Mutating a minibinder against a DUF1330 protein

The target was a bacterial DUF1330 domain-containing protein.

Target sequence: MSNAYVIGHITVKDADKWSQYREQVPATLEPWGAELLLRANLARVLDGTHAHTDTVVIRFPDLAAANGWHESAAYQALIPLRQSAADIDLLIFQE

Starting binder sequence: QSFREMFRGMTPEEIAIYSMKFMLEMRREAMESENAEERLEFLPDFAKAFTGMYRALLAGDEEAFDAYVEEFEKLYEEWEAAR

All structures and binding effects described here were predicted by computation, not measured.

The first variant, M23A, had higher predicted affinity than the starting design. In the binder's second helix, M23 had packed against target P31 and W32, and alanine kept only the W32 contact. Nearby, binder R27 left target P31 and formed a salt bridge with target D62, while binder M31 reached target M1. The gain may have come from this resettling of the interface. M23A became the incumbent.

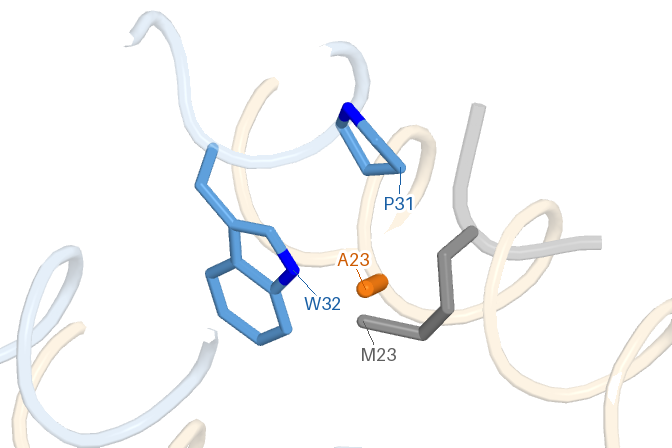
M23A beside target P31 and W32, with the old side chain in gray, the new one in orange and target residues in blue. These views use one predicted model apiece and draw its polar contacts as dashes; a bond that most other predictions lack is treated as absent in the text.

A16G/A23G scored far below the incumbent. Binder A16 had grazed target A73 and A74, and A23 had rested on target W32, but neither glycine held a steady contact. Glycine removes the methyl group and tends to destabilize helices, so both packing and the second helix may have suffered.

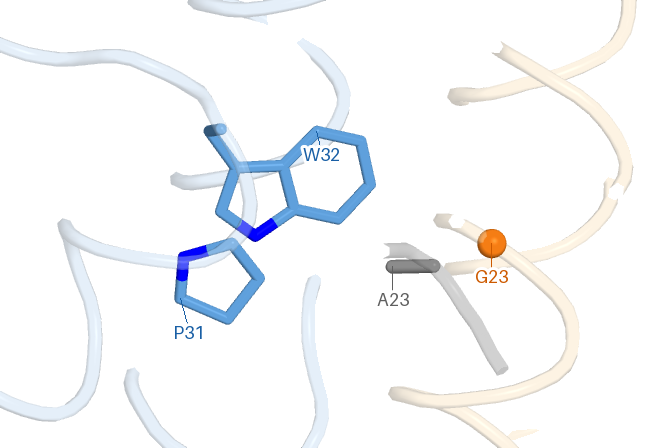
A23G with target P31 and W32.

With L24N/L40F, predicted affinity was much lower, and the binder could not be placed reliably. Its L24 had covered target P31, and L40, in the third helix, had met target M1. A polar amide against proline or a rigid ring in place of leucine could each have been responsible.

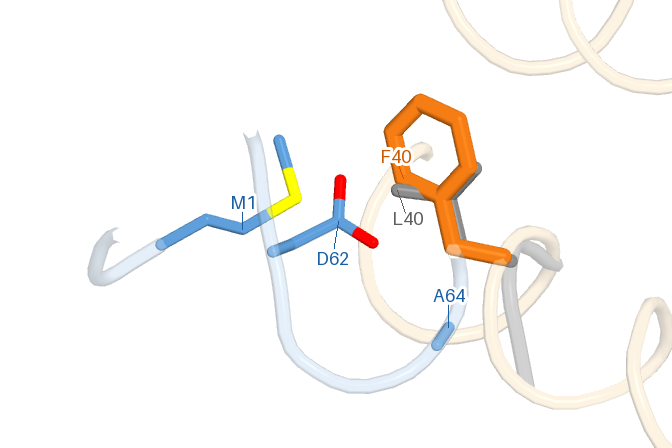
L40F laid onto the earlier pose, with target M1, D62 and A64.

L43P/A47K also scored far below the incumbent, with no dependable model of the complex. Binder L43 had packed on target W32, and A47 had sat against target G68, E71 and S72. Proline probably disturbed the third helix, and lysine may have been too long for the space alanine occupied.

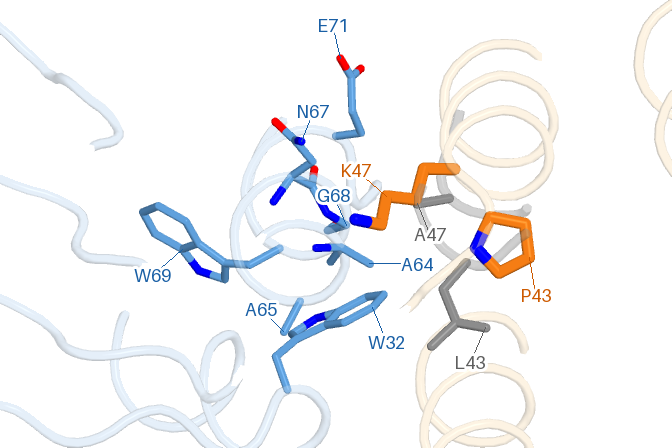
L43P/A47K laid onto the earlier pose, with target W32, A64, A65, N67, G68, W69 and E71.

Predicted affinity was lower for L40Y/T51L. Tyrosine lost the leucine's contact with target M1. Binder T51 had hydrogen-bonded to the backbone of target E71 and A73, whereas leucine, lacking a hydroxyl, only packed against E71 and Q76. The salt bridge from binder R27 disappeared too. The lost polar bonds were a plausible cause, although neither mutation was tested alone.

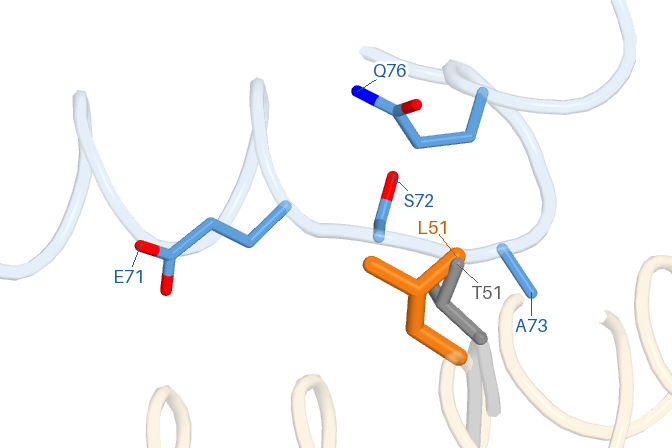
T51L with target E71, S72, A73 and Q76.

S19Y/F50V scored far below the incumbent and left the binding pose uncertain. Both original residues had only brushed target A73, so lost contacts explained little. Tyrosine may have crowded the interface, or valine may have removed bulk that supported the binder's fold.

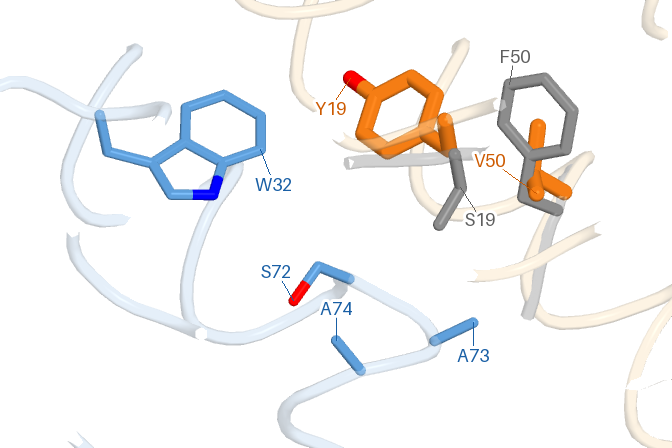
S19Y/F50V with target W32, S72, A73 and A74.

For P44Y/R55L, predicted affinity was again much lower, and no convincing pose emerged. Binder P44 had nestled against target A64, N67 and G68, a surface that may have had little room for tyrosine. At the other end of the third helix, leucine could not supply the hydrogen bond that R55 had made to target Q76.

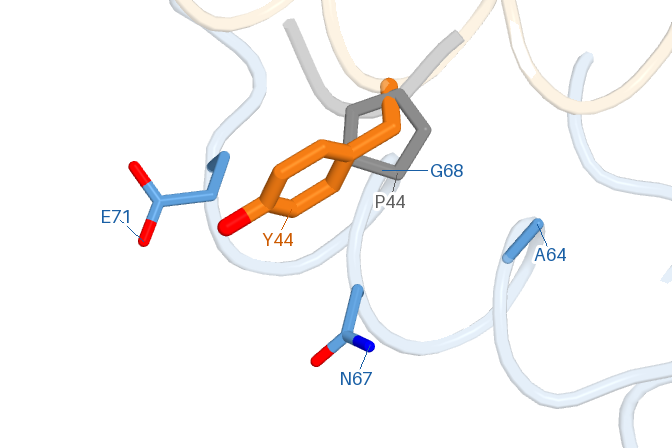
P44Y with target A64, N67, G68 and E71.

K48R scored about level with the incumbent and was not kept. Lysine had scarcely reached target E71, while arginine packed against it. The positive charge was preserved, and the closer contact brought no clear benefit.

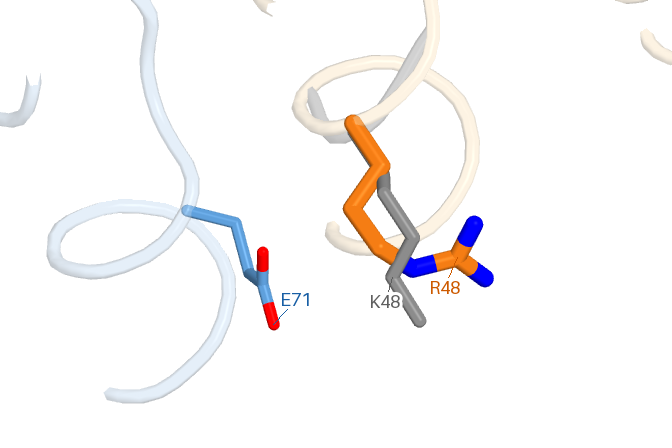
K48R with target E71.

A23F/R55N left predicted affinity essentially unchanged. Phenylalanine packed on target W32 as alanine had, showing that position 23 could accommodate a ring. Asparagine lost the hydrogen bond to target Q76, while binder K48 gained contact with target E71 and binder L24 left target P31. Either that bond mattered little or gains offset the losses. M23A remained the incumbent.

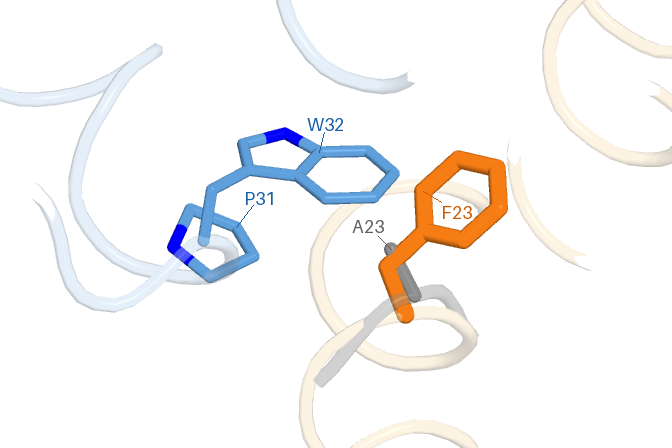
A23F with target P31 and W32.

L43W/A47I scored far below the incumbent, and its placement on the target was unreliable. Both mutations added bulk, one where leucine had met target W32 and the other where alanine had met target G68, E71 and S72. As with L43P/A47K, the result suggested a close fit here without revealing which position was more sensitive.

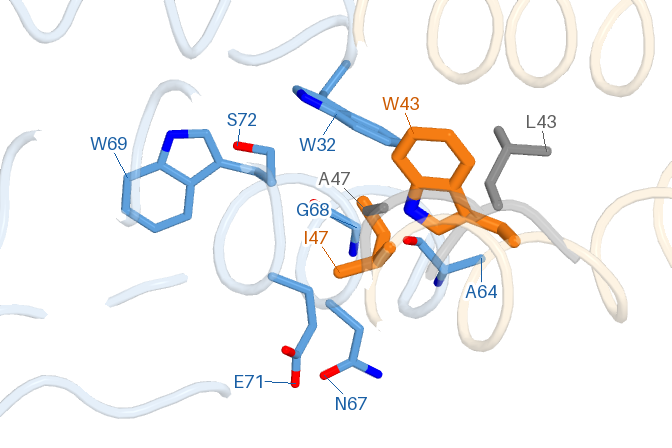
L43W/A47I laid onto the earlier pose, with target W32, A64, N67, G68, W69, E71 and S72.

F50Y made no appreciable difference to predicted affinity and was set aside. Either ring made only glancing contact with target A73, and the added hydroxyl found no partner on the target.

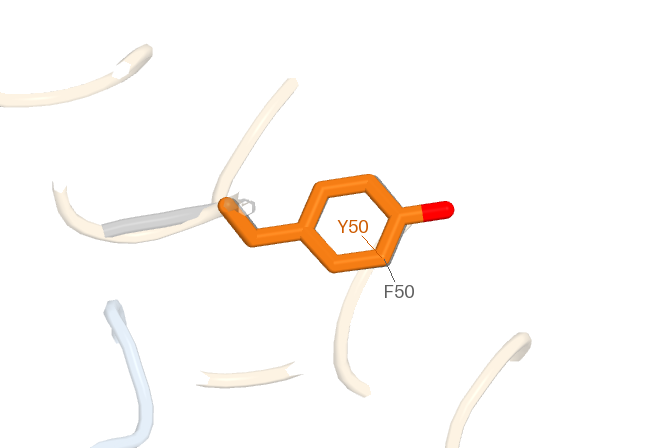
F50Y, with no target residue near enough to be drawn.

M20Q/M31L scored above the incumbent. Binder M20 had packed on target P31 and A74. Glutamine, similar in length, kept both contacts and added a hydrogen bond to the backbone of target A27. Meanwhile, leucine at binder position 31 made weaker contact with target M1 than methionine had. The new bond was the likelier source of the gain, though it was not isolated. Both mutations joined M23A in the new incumbent.

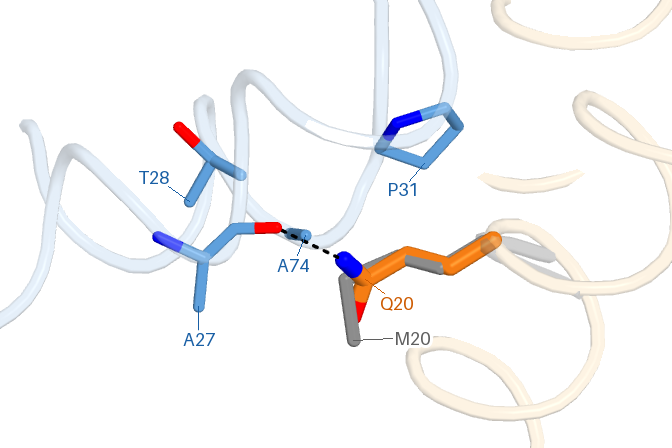
M20Q with target A27, T28, P31 and A74.

Predicted affinity was higher with A16V/K48R. Valine packed against target A73 and A74, which alanine had only skimmed, although binder Y54 lost its contact with A73. Arginine packed on target E71 and this time also formed a salt bridge with it. The earlier neutral result for K48R pointed toward valine as the main contributor, but the background had changed and the new bridge may have helped. Both mutations were carried forward.

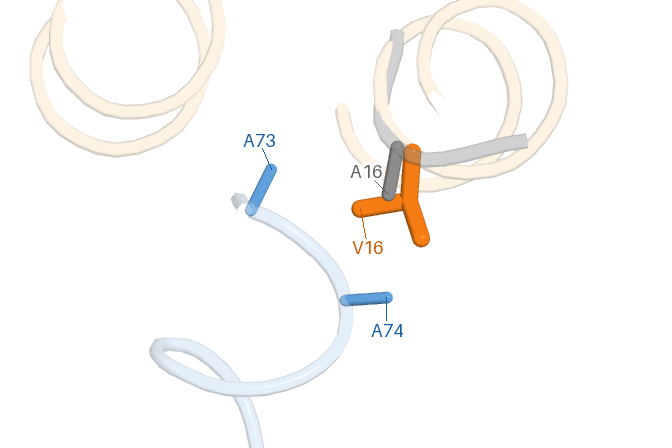
A16V with target A73 and A74.

R27P scored far below this incumbent, with no trustworthy pose. Binder R27 had both packed on target W32 and paired with target D62. Proline could replace neither the long side chain nor its charge, and it probably distorted the second helix as well.

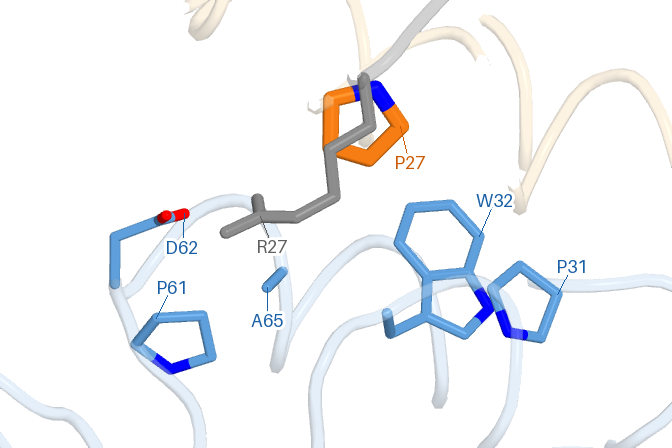
R27P laid onto the earlier pose, with target P31, W32, P61, D62 and A65.

F3L/V16N had lower predicted affinity. Position 3, in the binder's first helix, made no steady target contact with either residue. Asparagine at 16 kept target A73 but lost A74, while binder Y54 regained A73. A polar amide probably suited the two target alanines less well than valine did, though an effect of F3L on the fold could not be excluded.

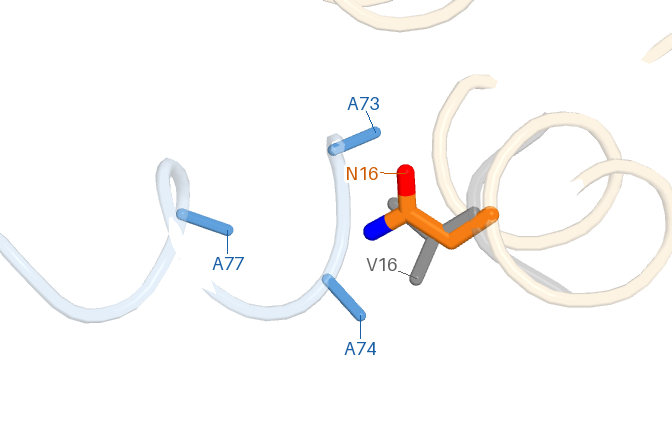
V16N with target A73, A74 and A77.

S19W scored far below the incumbent. Serine had lain just within reach of target A73, and tryptophan packed on target A74 instead. Packing was lost elsewhere, between binder Q20 and target A74, binder R27 and target W32, and binder R48 and target E71. The large ring apparently displaced the binder, consistent with the result for S19Y/F50V.

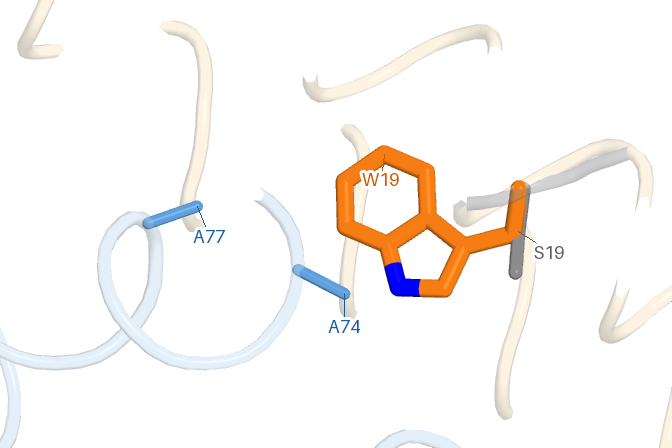
S19W with target A74 and A77, the old binder laid onto the new pose.

The best design was therefore A16V/M20Q/M23A/M31L/K48R, which had a confidently modelled interface and much higher predicted affinity than the starting binder.

Final binder sequence: QSFREMFRGMTPEEIVIYSQKFALEMRREALESENAEERLEFLPDFARAFTGMYRALLAGDEEAFDAYVEEFEKLYEEWEAAR

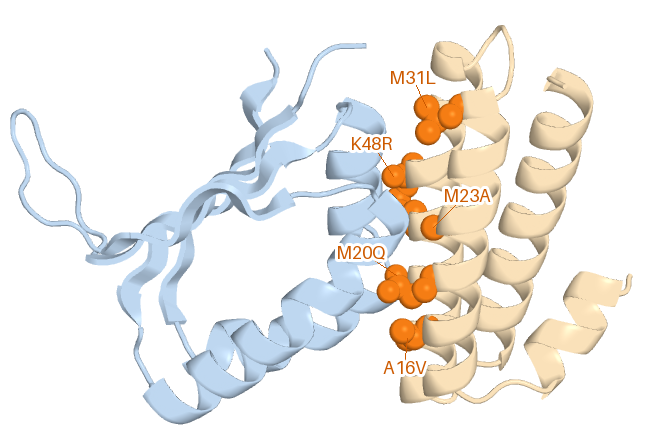
The final complex, with the target in pale blue, the binder in pale orange and side chains that differ from the start as orange spheres.

Against this target, the predictions favored close nonpolar packing with a few well-placed polar groups. On the binder's second helix, they favored valine at 16 against target A73 and A74, glutamine at 20 for the backbone of target A27, leucine at 24 over target P31, and arginine at 27 for target W32 and D62. Alanine at 23 did better than methionine beside target W32, though phenylalanine was tolerated.

On the third helix, they favored keeping leucines at 40 and 43 against target M1 and W32, compact residues at 44 and 47 near target G68, and threonine at 51 for backbone hydrogen bonds. Arginine at 48 complemented target E71, with uncertain benefit, and arginine at 55 appeared replaceable. Many of these preferences rested on paired mutations. The predictions argued against large rings at 19, added bulk at 44 and 47, and glycine or newly introduced proline at the helical contact sites tested.